# Mutating a nanobody against a Capsella rubella TF-B3 protein

The target was a TF-B3 domain-containing protein from Capsella rubella, possibly just one domain of it.

Target sequence: MDAGFDIDGDMIISKTLTRTDVDKHGRMHLPKSQVLSVLTKMKDVTEESLLNGIELEVLDTINNHSYSVILKSRNISKEFVLGTGWSTLKYSLELKEGDNLKLYWDYLNYKFIILNFEYSLIPF

Starting nanobody, numbered sequentially rather than by an antibody scheme: QLQLVESGGGLVQAGGSLRLSCTASGSTGVMGWFRQGPGKEREFVAVIYVAVGLRYYVDSVKGRFTISRDNAKNTLYLQMNSLKSEDTAVYYCAAGVTPNRRDRYWGKGTRVTVSS

Backbone model:
Amino acid sequence: MDAGFDIDGDMIISKTLTRTDVDKHGRMHLPKSQVLSVLTKMKDVTEESLLNGIELEVLDTINNHSYSVILKSRNISKEFVLGTGWSTLKYSLELKEGDNLKLYWDYLNYKFIILNFEYSLIPF
Amino acid sequence: QLQLVESGGGLVQAGGSLRLSCTASGSTGVMGWFRQGPGKEREFVAVIYVAVGLRYYVDSVKGRFTISRDNAKNTLYLQMNSLKSEDTAVYYCAAGVTPNRRDRYWGKGTRVTVSS
Repeated sequence: MDAGFDIDGDMIISKTLTRTDVDKHGRMHLPKSQVLSVLTKMKDVTEESLLNGIELEVLDTINNHSYSVILKSRNISKEFVLGTGWSTLKYSLELKEGDNLKLYWDYLNYKFIILNFEYSLIPF
Repeated sequence: QLQLVESGGGLVQAGGSLRLSCTASGSTGVMGWFRQGPGKEREFVAVIYVAVGLRYYVDSVKGRFTISRDNAKNTLYLQMNSLKSEDTAVYYCAAGVTPNRRDRYWGKGTRVTVSS
């Protein structure tokens, strides 16, 4: 009960999903400033590794399911996306336009944790 | 239908403490506290993600309030210390079942009054 850990708000990527994030295409665009904050706590990240794509785990703690997604930059330091694996995640969670997805970077365990219960519980 | 029942509200002097409780009738994935002060909109206070124990607080309560949960009793707590007059509000328990559902369940609220 008392073993909880306080969330570091600087390690949260929060996105209100657009129509193009949830359509048939396999990409979801991420807010640049939030990604840059998370990248300060990732090991071995280079411009080249971001262009090639970095495989990361995303944990759904409610269903105890892990997803593999590729975080990549589509051009140096301008656009960040979740590419490969995004479609599996979004369809499994039945994500829709207007949903707010919150991903917490757990840098101690090197994985994203899905935080959203609904789009408005955490104000940011 | 998930039922949430709050208790523990009351009158307390500034600087004092209260512990709020919220018992859920079934499984929850995330639980939290909101509050509504006189003439104000309902605002977020704290949240706990049940399976992993991750917690988040609004800045105005950090260091004074602690959210916790007793999994065996399906009960959420809010320990409120160093209470201030601006903490006066009706406190609402909220819960969600899964991250991909839009269902949000609310309790009826419990009133906290902080006197000077």

Every structure and every effect on binding here came from a computer prediction of the interface, not from a measurement.

## Variant 1: G53->D and P99->R

In the starting design, the first parent, binder G53 shared a backbone hydrogen bond with target F5, and binder P99 rested against target I62 and N116. The modeled complex suggested that G53->D with P99->R left binding about the same, so the parent stayed.

D53 only grazed target F5, and R99 found no steady partner. New contacts from binder R104 to target S120 and L121 may have offset those losses.

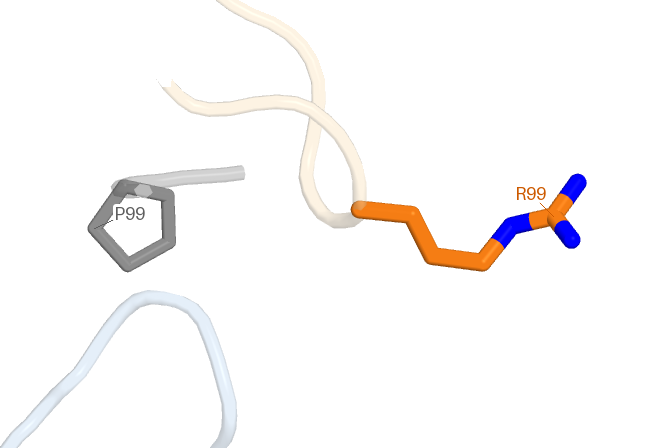
P99->R, with the old binder overlaid on the new pose, the old side chain gray and the new one orange; target residues, blue in close-ups, were too distant to draw. Only one of the repeated predictions is pictured each time, with dashes for its possible hydrogen bonds; a bond that most other predictions lack is treated as absent in the text.

## Variant 2: G29->A and P99->G

Binder G29 just brushed target I62, which P99 also contacted. Swapped into the parent, G29->A and P99->G boosted predicted binding, and both were carried forward.

The pose shifted. A29 settled against target I62, and the G99 backbone hydrogen-bonded to target N63, although contacts with target P123 and F124 were lost. The added methyl group, the more flexible backbone, or both may have improved the fit to this target loop.

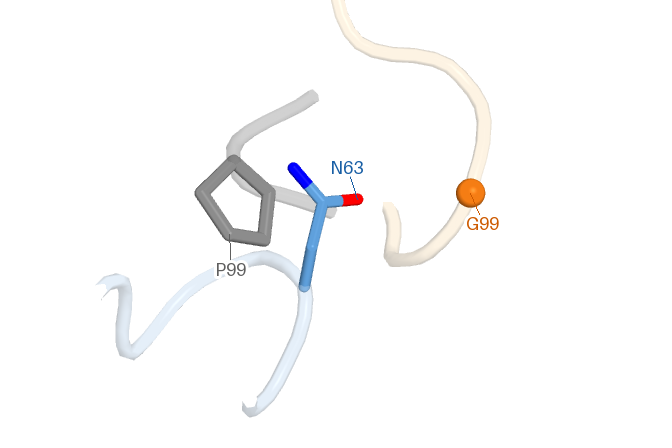
P99->G beside target N63, with the old binder overlaid on the new pose.

## Variant 3: V30->I

Binder V30 lay against target I62, and V30->I lengthened it by one carbon. The variant was expected to bind about as well as the parent and was not kept.

I30 leaned on target L121 instead. Elsewhere, contacts were traded: binder R101, for example, gained target F117 but lost its salt bridge to target E94. These exchanges may have canceled out.

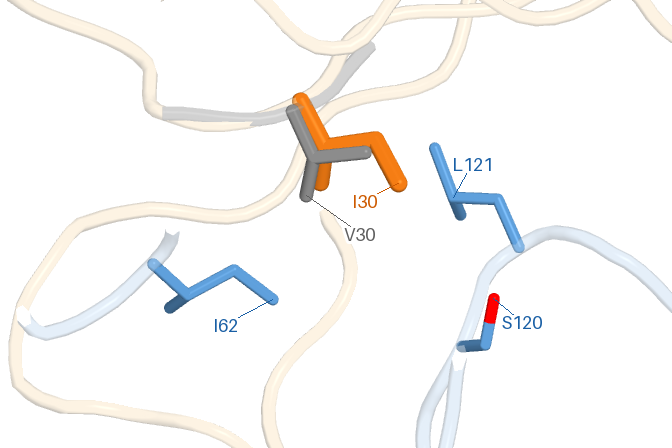
V30->I with target I62, S120 and L121.

## Variant 4: Y49->G and R102->F

Binder Y49 pressed on target L115 and hydrogen-bonded to the target N116 backbone, while binder R102 held target E94 by a salt bridge and a hydrogen bond. In brief, the prediction for Y49->G with R102->F was far worse, and the pair was dropped.

The variant could not be placed on the target with confidence, so its contacts were unknown. Removing the tyrosine ring plausibly left a cavity, but the two mutations' effects could not be separated.

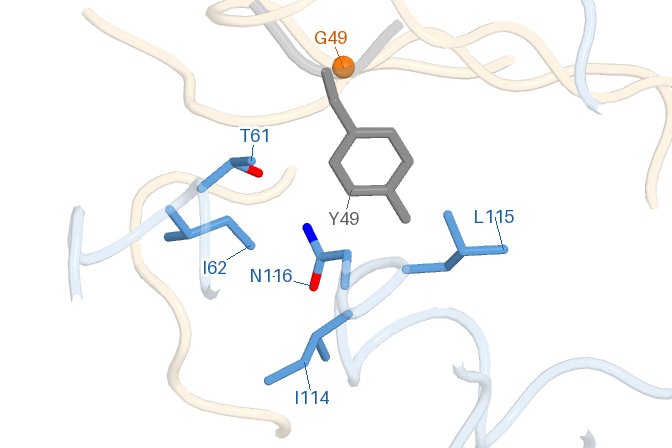
Y49->G with target T61, I62, L115 and N116.

## Variant 5: T98->L and R101->Y

Binder T98 hydrogen-bonded to the target I62 backbone. Binder R101 touched target N63 and L93, bonded to the target S92 and L93 backbones, and paired with target E94. The predicted outcome of T98->L with R101->Y was a loss of binding, so the parent stayed.

L98 made only glancing contacts. Y101 kept target N63 and L93 and added I62, but lost S92 and E94. Leucine lacks a hydroxyl and tyrosine a charge, so the missing polar contacts were a likely cost.

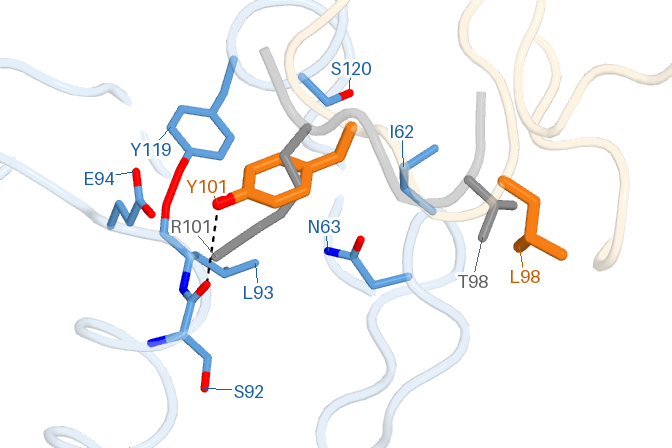
T98->L and R101->Y near target I62, N63, S92, L93 and E94.

## Variant 6: A51->L and R102->G

Binder A51 had no steady partner, whereas R102 was paired with target E94. The modeled complex suggested that A51->L with R102->G tightened binding, and this variant became the parent.

In a shifted pose, L51 reached target T61 and N64, while G102 made no lasting contact. Binder Y49 gained target T61, and binder R101 formed a salt bridge with target D99. Leucine may have filled unused space, and glycine may have let its loop resettle; neither was tested alone.

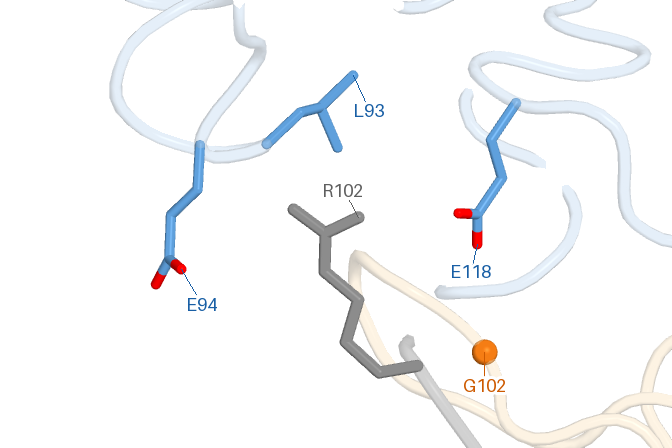
R102->G with target L93, E94 and E118.

## Variant 7: R55->D

Binder R55 contacted target G4, shared backbone hydrogen bonds with target F5 and I7, and formed a salt bridge with target D6. Placed in the parent, R55->D severely impaired predicted binding and was discarded.

D55 kept the backbone pairing but lost target G4 and set a negative charge beside target D6. Turning attraction into repulsion probably explained much of the drop.

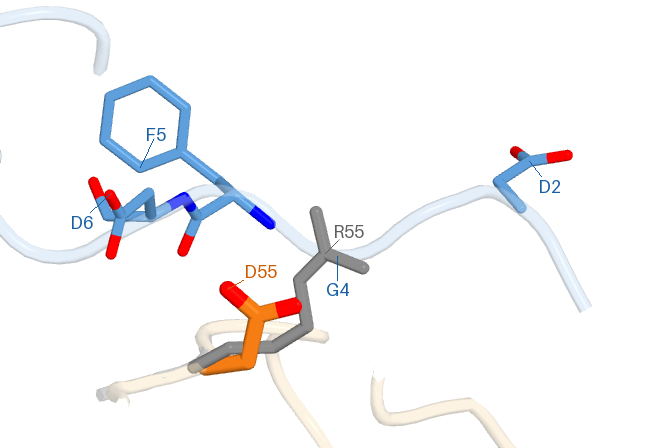
R55->D with target D2, G4, F5 and D6.

## Variant 8: L51->F and A94->V

Binder L51 sat against target T61 and N64, and binder A94 skimmed target L121. With L51->F and A94->V, the variant was expected to bind far less tightly than the parent, which was retained.

F51 kept only target N64, while V94 met target L121 more fully. The rigid ring may have fitted poorly, or valine may have crowded its neighbors, but such modest contact changes did not explain so large a loss.

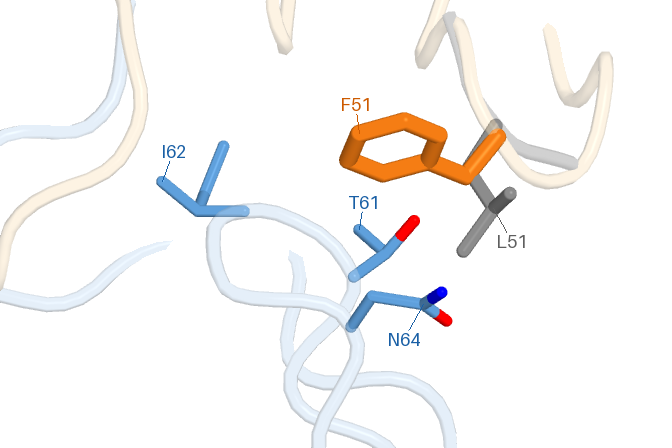
L51->F with target T61, I62 and N64.

## Variant 9: Y49->N

Binder Y49 now lay among target I7, T61 and L115 and hydrogen-bonded to the L115 backbone. The computed verdict on Y49->N was much worse, and the tyrosine stayed.

N49 touched and hydrogen-bonded to target T61 but no longer reached I7 or L115. A new hydrogen bond apparently could not replace the ring's reach and nonpolar surface, a reading consistent with the earlier variant containing Y49->G.

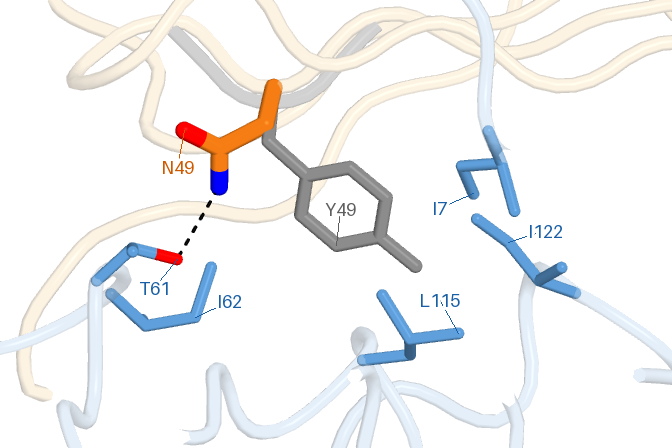
Y49->N with target I7, T61 and L115.

## Variant 10: V47->Y and A95->R

Binder V47 nestled against target L121 and I122, and binder A95 lightly touched L121. The predicted result of V47->Y with A95->R was a large loss of binding, and neither was kept.

No reliable pose emerged. Both mutations put much larger, more polar side chains near the target's hydrophobic tail, so crowding or a buried charge was plausible, though there were no contacts to confirm either.

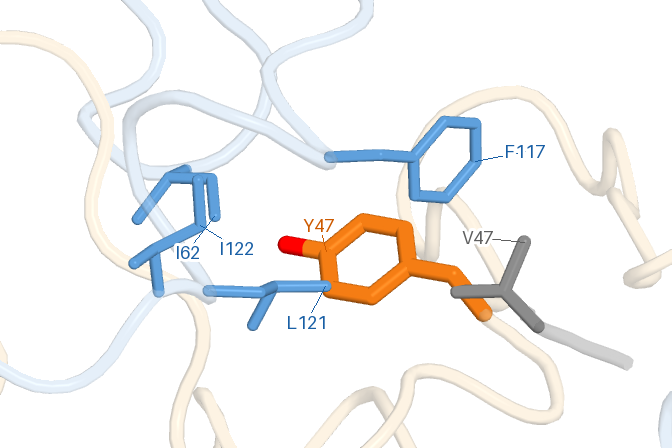
V47->Y with target I62, F117, L121 and I122.

## Variant 11: V97->E and T98->L

Binder V97 and T98 both grazed target I62, and T98 also brushed target N63. The modeled complex suggested that V97->E with T98->L greatly loosened binding, so the parent stood.

E97 remained marginal and L98 packed against target I62, but binder G99 lost its bond to target N63, and binder Y49 lost target T61. A charge near nonpolar target I62, or a disturbed binder loop, may have outweighed the added packing.

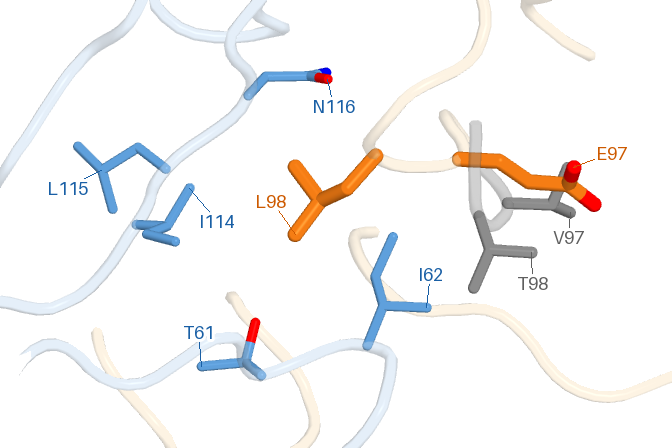
V97->E and T98->L near target T61, I62 and L115, with the old binder overlaid on the new pose.

## Variant 12: T98->R and G102->Y

Binder T98 sat at the edge of target I62 and N63, and G102 had no steady contact. Introduced into the parent, T98->R and G102->Y weakened predicted binding and were set aside.

R98 only skimmed the same target loop, Y102 rested on target E118, and binder R101 gained a bond to the target L93 backbone. These contacts did not explain the decline; losing glycine's flexibility was one possibility.

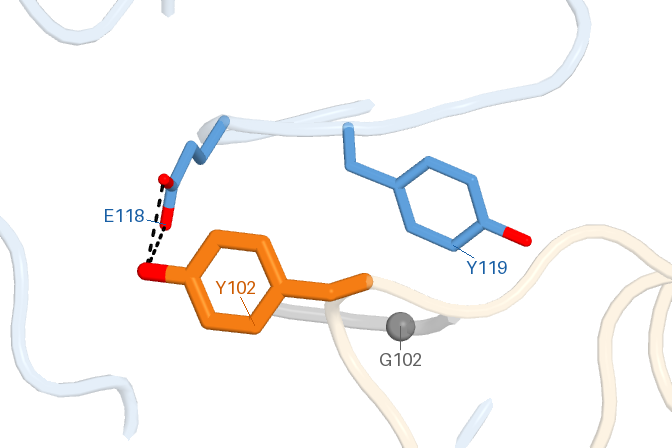
G102->Y with target E118 and Y119.

## Variant 13: V97->F and R101->H

Binder V97 scarcely reached target I62, while R101 formed salt bridges with target D99 and E118. The variant carrying V97->F and R101->H was expected to bind less tightly than the parent and was not adopted.

The pose shifted, with F97 against target L121 and I122 and H101 making only a backbone hydrogen bond to target E118. Histidine is shorter than arginine and mostly uncharged, so the lost salt bridges may have cost more than the new packing returned.

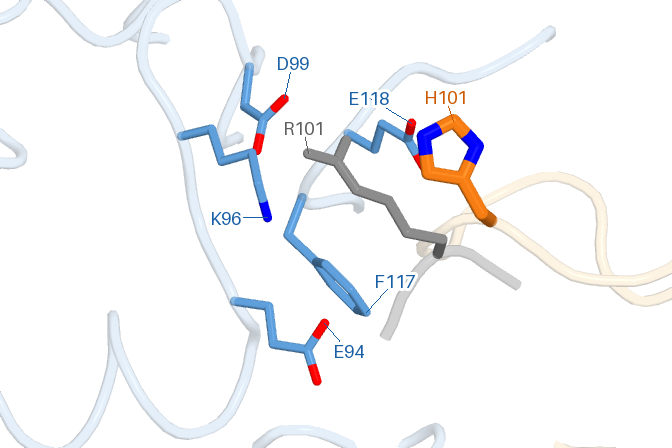
R101->H with target E94, D99, F117 and E118.

## Variant 14: A29->I and R101->P

Binder A29 rested on target I62, and R101 bridged target D99 and E118. Summed up, A29->I with R101->P was predicted to be far worse, leaving the parent in place.

The complex was too uncertain to read contacts from. Proline removes the charge and restricts the backbone, and isoleucine may have been too bulky; either could have contributed.

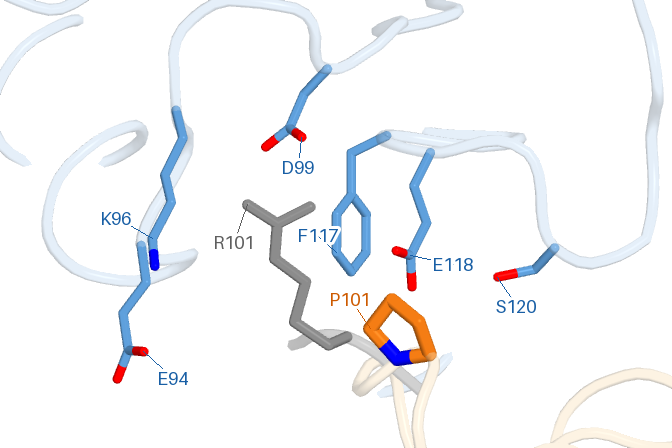
R101->P near target D99, F117 and E118, with the variant overlaid on the parent's pose.

## Variant 15: L54->Y and Y56->F

Binder L54 occupied a hydrophobic patch formed by target F5, I7, Y104 and I113, and binder Y56 touched target I7 and F124. The computed outcome of L54->Y with Y56->F was a loss of binding, and both were dropped.

F56 kept the same partners, and Y54 retained its patch while adding hydrogen bonds to target D106 and N109. However, binder Y49 lost target T61, and binder R55 lost its bond to target G4. The larger ring may have displaced its neighbors, and new hydrogen bonds often gain little when they replace bonds to water.

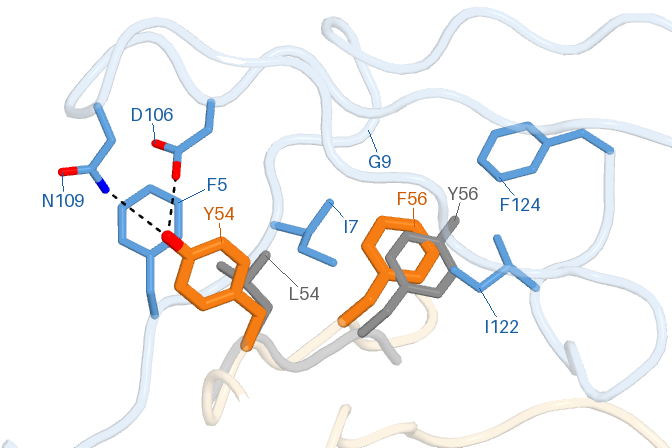
L54->Y and Y56->F with target F5, I7, D106, N109 and F124.

## Variant 16: A95->I

Binder A95 made only slight contact with target L121. The modeled complex suggested that A95->I loosened binding relative to the parent, so alanine stayed.

Despite its size, I95 found no steady partner, and binder Y49 lost target T61. Together with the variant containing A95->R, this hinted that the position had little room for bulk.

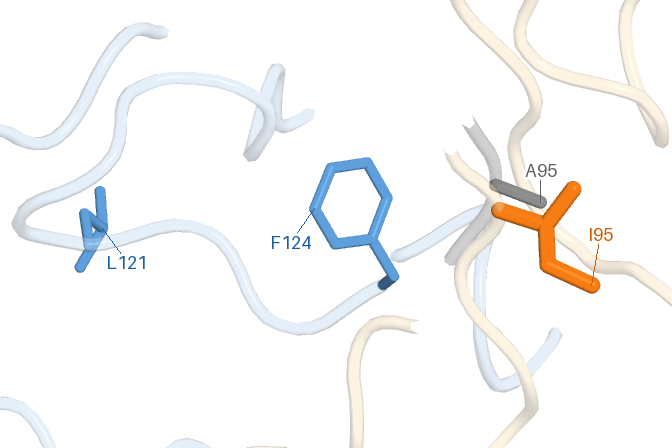
A95->I with target L121 and F124.

## Variant 17: R101->P and G102->D

Binder R101 paired with target D99 and E118, while G102 had no stable partner. Swapped into the parent, R101->P and G102->D sharply impaired predicted binding and were rejected.

The pose shifted, and neither new residue held a target contact. The loop had exchanged a positive charge for a negative one near an acidic surface, a likely penalty, and reduced backbone freedom may have added to it.

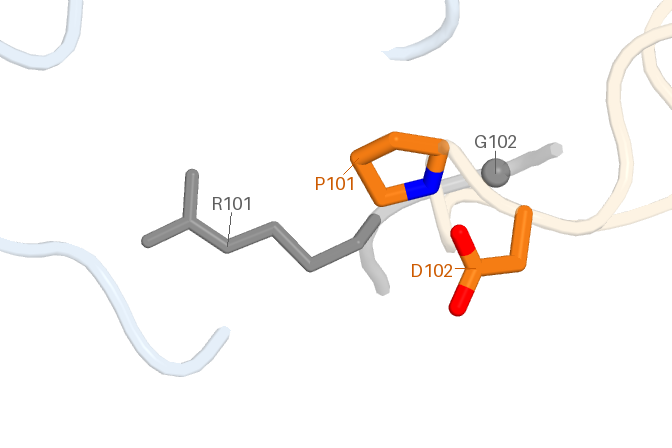
R101->P and G102->D, with the old binder overlaid on the new pose and no target residue near enough to draw.

## Variant 18: V30->I

In this parent, binder V30 touched both target I62 and L121. The V30->I variant was expected to bind more tightly than the parent and was carried forward.

I30 packed against target I62 alone. Binder N100 gained a hydrogen bond to target N63, while binder R55 lost one to target G4. The same mutation had been neutral in variant 3, where I30 contacted target L121. The pose reached after A51->L and R102->G may have let the extra carbon sit more usefully, a reminder that a mutation's effect can depend on its parent.

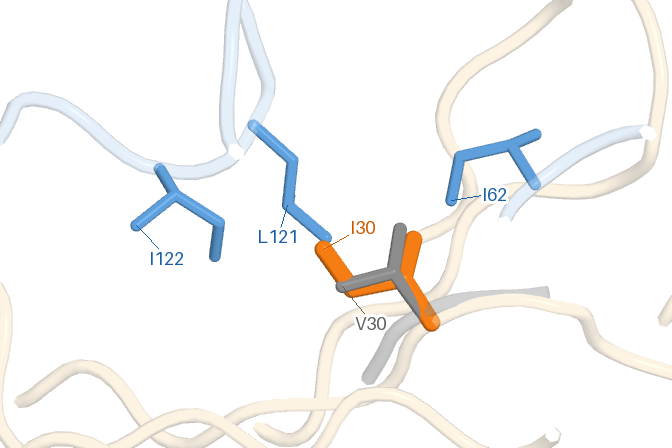
V30->I with target I62, L121 and I122.

## The final design and what the target wanted

Variant 18 was the best overall, with far better predicted binding than the start and a confidently modeled interface. It carried G29->A, V30->I, A51->L, P99->G and R102->G.

Final sequence: QLQLVESGGGLVQAGGSLRLSCTASGSTAIMGWFRQGPGKEREFVAVIYVLVGLRYYVDSVKGRFTISRDNAKNTLYLQMNSLKSEDTAVYYCAAGVTGNRGDRYWGKGTRVTVSS

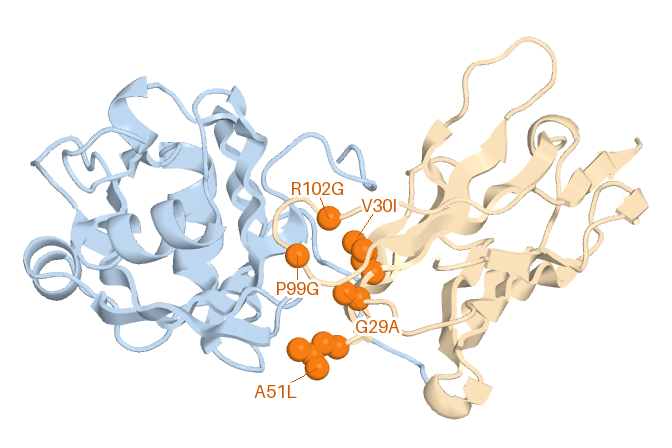
The final complex, with the target pale blue, the binder pale orange and side chains that differ from the start as orange spheres.

The predictions most clearly favored keeping binder Y49 and R55, each tested alone. Position 49 appeared to need a large aromatic side chain reaching target I7 and L115, and position 55 a positive charge beside target D6, or at least no negative one. Arginine also seemed preferred at binder 101, facing target D99 and E118, although every replacement there came with a second mutation.

Around these anchors, the predictions favored nonpolar side chains of modest size: binder A29 and I30 at target I62, binder L51 at target N64, binder L54 in the patch around target F5, and binder V47 on the target's tail. The best design also had glycine at 99 and 102 and kept T98 and the small A94 and A95. Of these preferences, only I30 and A95 were isolated by single mutations.

The predictions disfavored shrinking binder 49, placing acids near the target's acidic residues, and enlarging binder 95. Variants with proline at binder 101 or new aromatic rings at 47, 51, 54 or 97 also fared worse in the models, even when they added contacts.